A binder for this site on the bacterial Death on curing protein has a mixed surface to cover. Greasy side chains lie among threonines, glutamates and stretches of loop backbone, so burying the hydrophobic parts risks stripping water from polar groups that then need new partners.

The target sequence: MSEPRWLTRLMIDTIHAELIAEHGGAHSLREGGDQLVGSALDRPRNRLAYVPDADIASLTAALLFGLVKNHGYVDGNKRVGFASAATFLLLNGRLLTASEVEAYDAVIAITQDRLTEDGLTGWLRQHTTG

The starting binder, an antibody Fv: VH: QVQLQESGPGLVAPSQSLSITCTVSGFSLTSYVINWVRQPPGKGLEWLGMIDSDDKTYYNSALKSRLSISKDNSKSQVFLKMNSLHTDDTARYYCARNADGFMEYWGQGTTLTVSS VL: DIVLTQSPASLSASVGETVTITCRASGNVGFALAWYQQKQGKSPQLLVYYASILADGVPSRFSGSGSGTQYSLKINSLQPDDFGSYYCQHLYTIPLTFGGGTKLEIK

A model of the two together, with the target as the first chain:
């Protein structure tokens, strides 16, 4: 595929700040959190480097799974993860077709180890169009 | 040139069904998402649902039980069906095609009046 | 469902003035927000996508801004052709809801 349009750290941090303002919680990073958020943000590029024919769903799964599992913020990692994933898809011309409830259930399944990164890739393929 | 044009019955009695057709030209329905949007007189826009290039459909949850979207790729037509009409369904109905995820191309709309 | 609340619902302004219309989302939609213009009796037209990028052919006196839950559409130096209704829409999750609209009228 052509080079994806990548999320920036500023975009993710902006999404986090707005989510905390809307839903409450702390705005800060955990100890070492800057590196954890940066690591999650790098996952899509790293995946494309090792799997040159990775689709946008696979790259989005890498981002979302990384943000949720790395837990770099004090609060809001699940919501930041999903909002960042939706933003990344749309930046690349794709629509997320999940409802808020479906998105919540998927993210909870990630946190409960009921959904693997590969499973999330499949889920995103089923809930993305455009 | 991308074009969309809606056509429908104009006037329908309550409790009956609606079928509105969106006829498209200048692109293939196998490559693009088509949305349905309505606008009651003097009011705002309401997203009804969409059908993607693979015929998957997605609906506004408030209307899902009464609403069906389908298409015929060979005829370049998309169909909106709504059952159990009531006067609140009086509106102008639009179809719109996405470009890069956003609704860039709109039809002119067709007016449906639901009245006894 | 995400609800978009537009302010003001209606606005009167003169040619040459600058106006700002706001859209508040009930949940964070990131940058997945669009603005549409609808002139009386016409179909909506896309003005802004991805919160801040102007659609092709839209004059630079229009600008969109915001992210997360707070968004604005600014129209500098109003022209006669700018009067009509304006709607925001999110494209974050389904349903892809619209705001309630802002009607911009000639003073």

HC and LC mark the binder's heavy and light chains, each numbered sequentially instead of by an antibody scheme; residues without either prefix belong to the target. Every structure and outcome here is computed, and none is measured.

## Candidate 1: LC Gly30

The first change is aspartate in place of LC Gly30, which only grazes Ile15 and Thr87. Owing to this change, the complex is predicted to weaken sharply. No reliable pose emerges, though a charge may be costly beside this partly greasy patch. The starting design remains the parent, the best design so far and the base for further changes.

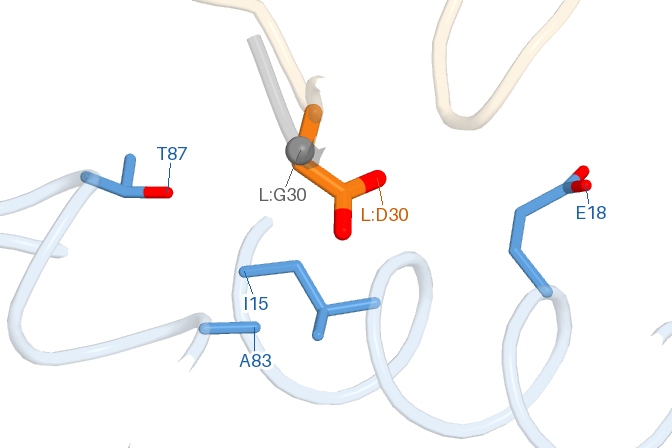
Aspartate (orange) in place of LC Gly30 (gray), with target residues Ile15, Glu18, Ala83 and Thr87 in blue. Dashes in these pictures mark polar contacts in a single prediction; some don't hold up in repeat predictions, and the text doesn't count them.

## Candidate 2: HC Gly101 and LC Asn28

Leucine goes in place of HC Gly101, and lysine in place of LC Asn28. The glycine brushes Leu90, Gly93 and Leu95; the asparagine rests on Leu19 and hydrogen-bonds to the Ile15 backbone. Once both changes are in, predicted affinity is far lower, and the parent stays. Crowding at the glycine is plausible, but there is no dependable structure, and neither change can be singled out.

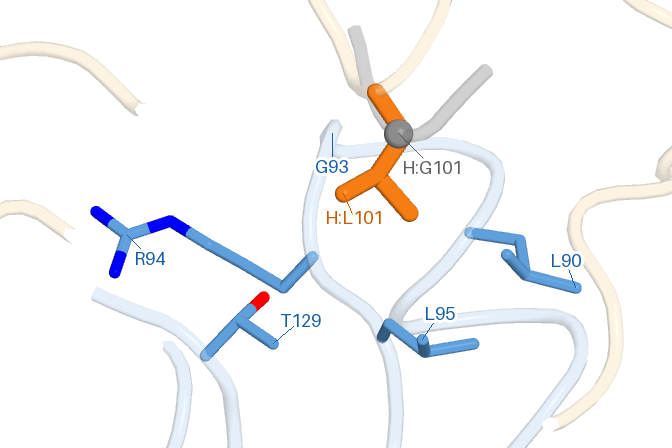
Leucine in place of HC Gly101, with Leu90, Gly93 and Leu95.

## Candidate 3: HC Tyr58

Next comes phenylalanine in place of HC Tyr58, which lies against Thr97. Against the parent, it is predicted to win on binding, and it carries forward.

The ring still meets Thr97. HC Val33 now touches Thr129, and HC Asp52 and HC Ser53 hydrogen-bond to the Gly130 backbone, while bonds from HC Asp52 to Thr129 and LC Tyr50 to Thr87 disappear. Removing the hydroxyl may let the loop settle differently against the target's tail.

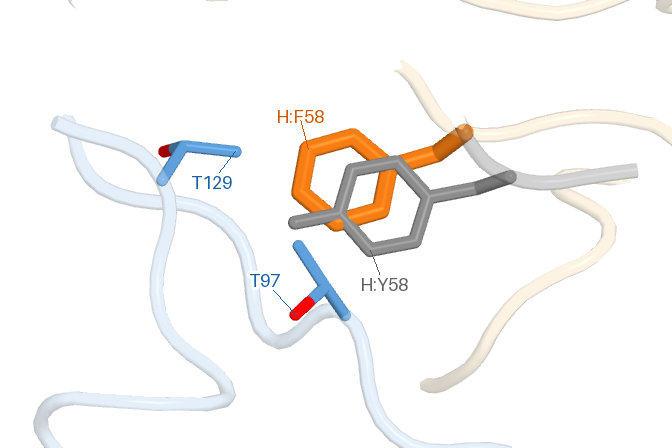
Phenylalanine in place of HC Tyr58, with Thr97 and Thr129.

## Candidate 4: LC Leu91

This candidate has threonine in place of LC Leu91, which presses against Leu95. Modelled affinity stands far below the parent's, so leucine stays. No trustworthy pose results, but a shorter, polar, beta-branched side chain probably covers Leu95 poorly.

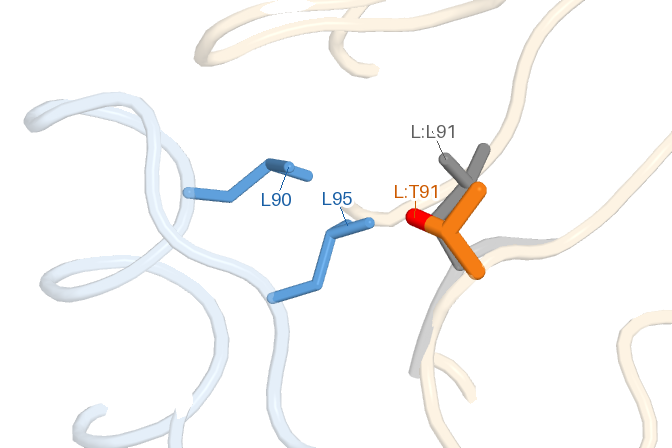
Threonine in place of LC Leu91, overlaid on the parent's pose, with Leu90 and Leu95.

## Candidate 5: HC Val33 and HC Phe58

Alanine in place of HC Val33 accompanies histidine in place of HC Phe58; the old residues touch Thr129 and Thr97, respectively. This variant is predicted to bind far less tightly than the parent and is dropped. Its placement is uncertain, though either change could sacrifice nonpolar contact.

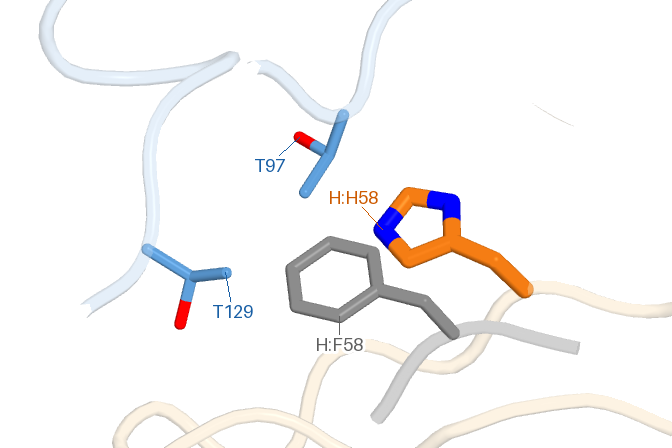
Histidine in place of HC Phe58, with Thr97 and Thr129.

## Candidate 6: LC Leu91 and LC Ile94

Here isoleucine stands in place of LC Leu91, the partner of Leu95, and methionine in place of LC Ile94, which touches Thr97 and shares a backbone hydrogen bond with Ala98. So changed, the antibody is expected to bind much less readily, and the parent stays. No convincing pose is found. Isoleucine, like threonine, branches near the backbone, which may fit badly, but the methionine could also be responsible.

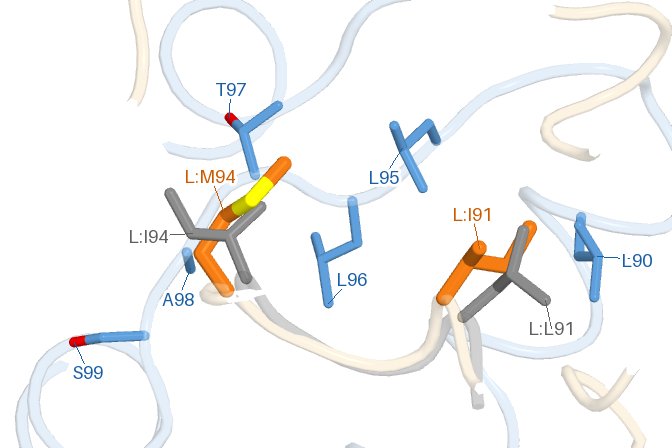
Isoleucine in place of LC Leu91 and methionine in place of LC Ile94, with Leu95, Thr97 and Ala98.

## Candidate 7: HC Gly101 and LC Gly30

Arginine goes in place of HC Gly101, which skims Leu90, Gly93 and Leu95, and histidine in place of LC Gly30, which skims Ile15 and Thr87. Owing to the pair, the modelled complex weakens greatly, so both glycines remain. Without a reliable structure, lack of room at either spot is only a guess.

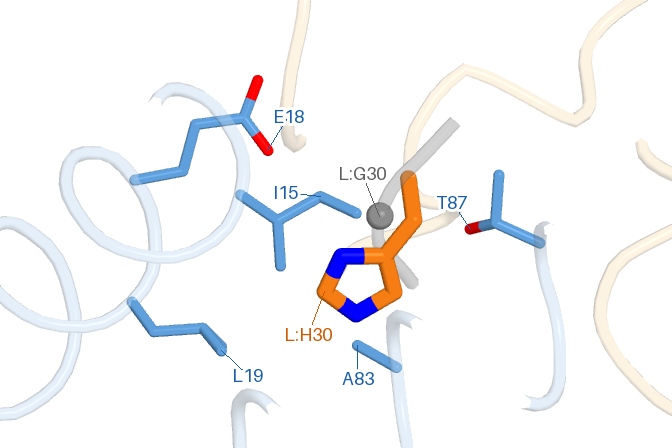
Histidine in place of LC Gly30, with Ile15, Ala83 and Thr87.

## Candidate 8: HC Asp100 and LC Thr93

The changes are glutamate in place of HC Asp100, which forms a salt bridge with Arg5, and valine in place of LC Thr93, which contacts Ser99 and Glu100. Once they are in, computed affinity is about unchanged, and the parent stays. Valine preserves both contacts, while glutamate merely brushes Arg5 and Leu90, suggesting that the bridge contributes little.

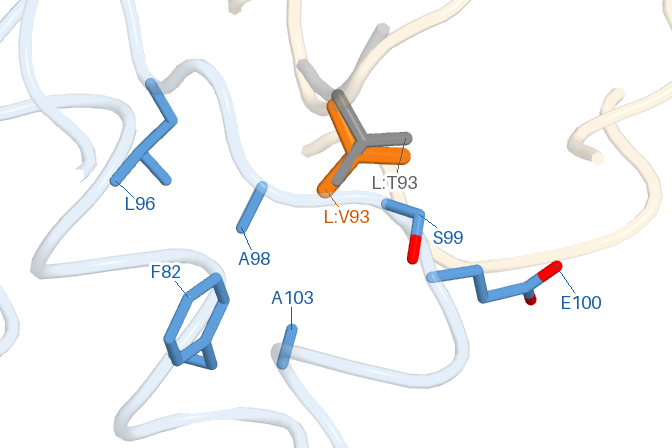
Valine in place of LC Thr93, with Phe82, Ser99 and Glu100.

## Candidate 9: HC Lys56 and LC Asn28

Arginine in place of HC Lys56 comes with histidine in place of LC Asn28. The lysine hydrogen-bonds to the Thr128 backbone; the asparagine now only grazes Ile15, Leu19 and Ala83. Against the parent, the pair wins on predicted binding, and both changes carry forward.

Arginine bonds to the backbones of Arg125 and Thr128, histidine nestles against Leu19 and Ala83, and LC Ser67 gains a hydrogen bond to Glu18, although HC Met50 leaves Leu95. Arginine's broad fan of donors, histidine's flat ring, or both may account for the gain.

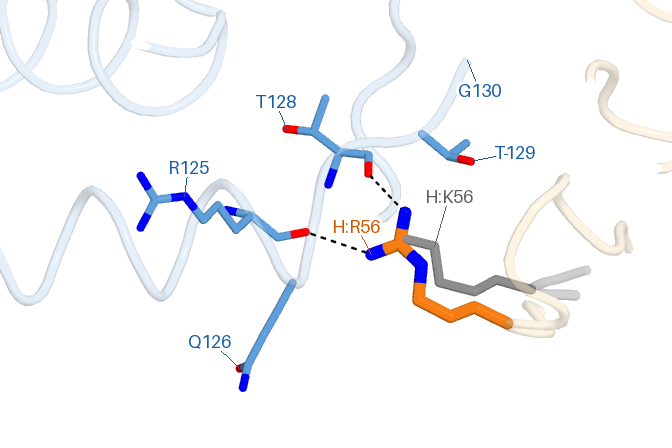
Arginine in place of HC Lys56, with Arg125, Gln126 and Thr128.

## Candidate 10: HC Arg56 and HC Asp100

Serine goes in place of HC Arg56, the donor of those backbone bonds, and asparagine in place of HC Asp100, which lightly touches Leu90 and Gly93. Predicted affinity stands below the parent's, so neither is kept. Asparagine grazes the same residues, but serine makes no lasting contact, so lost reach is the likelier cause.

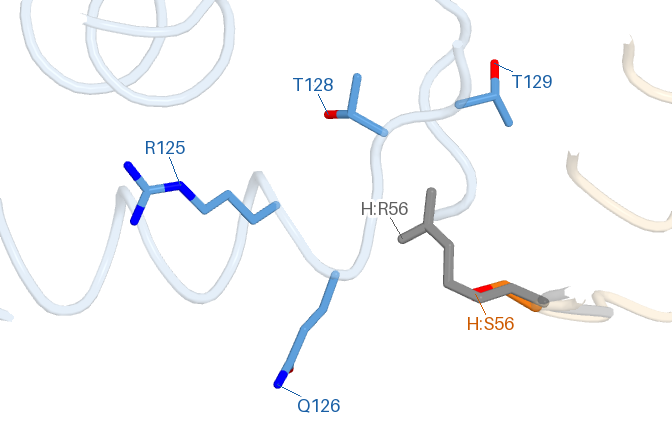
Serine in place of HC Arg56, with Arg125, Gln126 and Thr128.

## Candidate 11: HC Phe102 and LC Gly27

This candidate puts tyrosine in place of HC Phe102, which leans on Leu90, and arginine in place of LC Gly27, which has no regular partner. It is predicted to bind more tightly and becomes the parent.

Tyrosine keeps the Leu90 contact, while arginine lies along Glu100 and forms a salt bridge with it. HC Met50 also regains Leu95. Charge pairing is an appealing explanation, though neither change is tested alone.

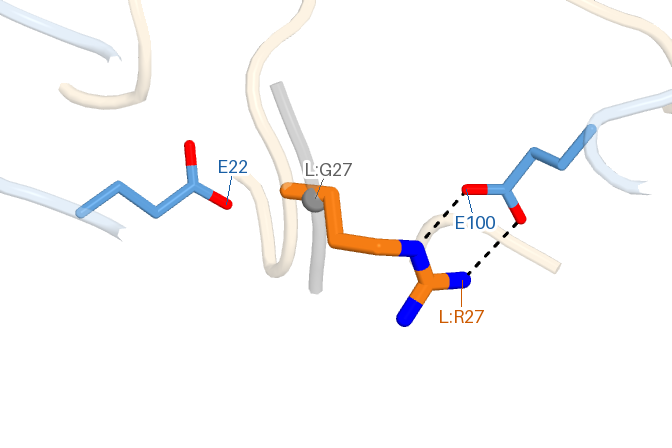
Arginine in place of LC Gly27, with Glu22 and Glu100.

## Candidate 12: HC Glu104 and LC Gly30

Alanine in place of HC Glu104 joins serine in place of LC Gly30; neither old residue consistently touches the target. With these changes, the antibody is expected to bind much as before, and the parent stays. Alanine remains out of contact. Serine hydrogen-bonds to Thr87 and the Ala83 backbone, but LC His28 loses Ile15 and LC Phe31 loses Met11 and Thr87, perhaps cancelling the benefit.

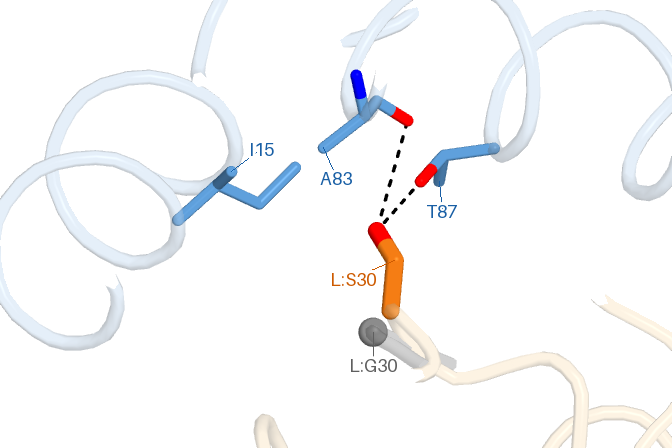
Serine in place of LC Gly30, with Ile15, Ala83 and Thr87.

## Candidate 13: LC Gly30 and LC Ala51

Serine in place of LC Gly30 returns, with isoleucine in place of LC Ala51, another residue lacking a steady contact. The modelled complex holds about as well as before, so neither is adopted. Serine again bonds to Thr87, and isoleucine finds no partner. The new bond may simply repay the cost of displacing water.

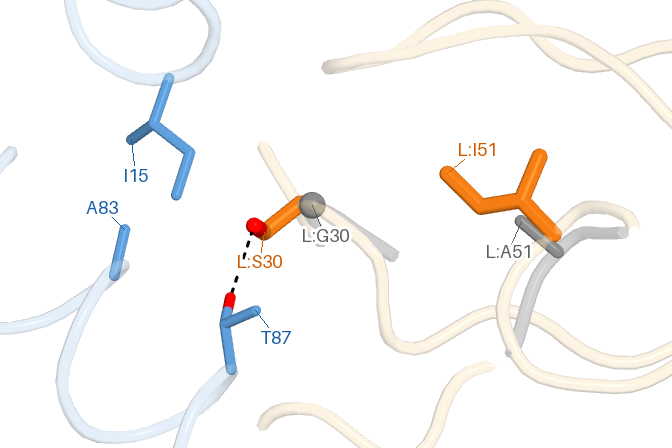
Serine in place of LC Gly30 and isoleucine in place of LC Ala51, with Ile15, Ala83 and Thr87.

## Candidate 14: LC Tyr50 and LC Thr93

Leucine goes in place of LC Tyr50, and serine in place of LC Thr93. The tyrosine covers Met11, Leu90 and Leu91 and hydrogen-bonds to the Thr87 backbone; the threonine meets Phe82, Ser99 and Glu100. Against the parent, the pair likely ties on predicted binding and is not kept.

Leucine retains Leu90 and Leu91, and serine only Ser99. New contacts from LC Phe31 to Thr14 and Ile15, and from LC Leu91 to Leu90, may compensate.

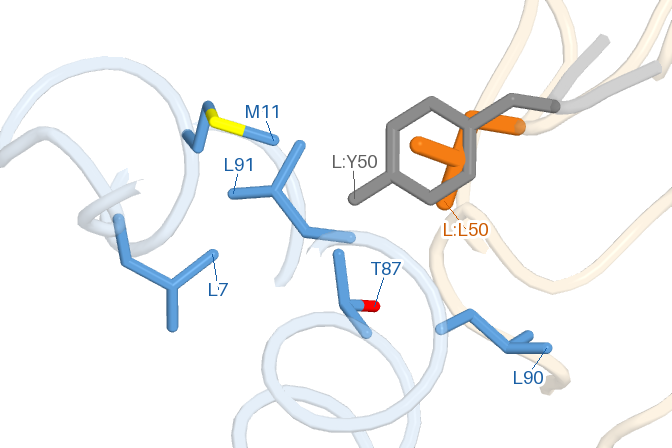
Leucine in place of LC Tyr50, with Met11, Thr87, Leu90 and Leu91.

## What this target wants

Candidate 11 is the best overall, with predicted binding far above the starting design's. It carries HC Arg56, HC Phe58, HC Tyr102, LC Arg27 and LC His28.

Its sequence: VH: QVQLQESGPGLVAPSQSLSITCTVSGFSLTSYVINWVRQPPGKGLEWLGMIDSDDRTFYNSALKSRLSISKDNSKSQVFLKMNSLHTDDTARYYCARNADGYMEYWGQGTTLTVSS VL: DIVLTQSPASLSASVGETVTITCRASRHVGFALAWYQQKQGKSPQLLVYYASILADGVPSRFSGSGSGTQYSLKINSLQPDDFGSYYCQHLYTIPLTFGGGTKLEIK

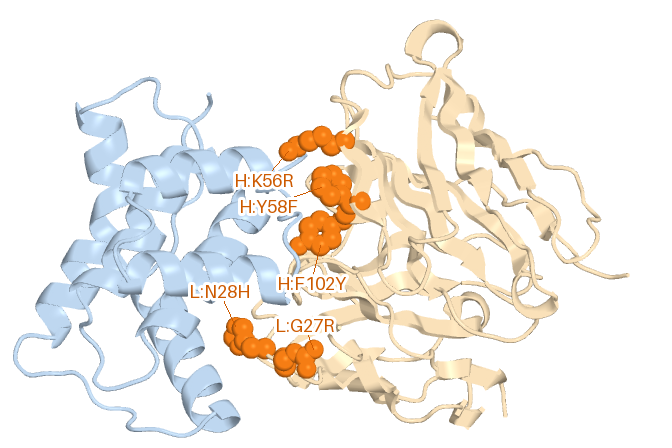
The final complex, with the target pale blue, the binder pale orange and the changed side chains as orange spheres.

The predictions favor a hydrophobic, largely aromatic center: LC Leu91 on Leu95, HC Phe58 on Thr97, HC Tyr102 and LC Tyr50 on Leu90, and LC Tyr92 on Phe82, Ala83 and Ala86. Alongside it, LC His28 covers Ile15 and Leu19, and LC Ile94 pairs with the Ala98 backbone. At the edges they favor long, positive side chains, with HC Arg56 reaching the backbone around Thr128 and LC Arg27 meeting Glu100, though each arrives with a second change.

Serine at LC 30, leucine at LC 50, and valine or serine at LC 93 appear tolerated without a gain. The predictions argue most directly against aspartate at LC 30 and threonine at LC 91. On the weaker evidence of paired changes, they also discourage bulky residues at HC 101 or LC 30, isoleucine at LC 91, histidine at HC 58 and a short side chain at HC 56.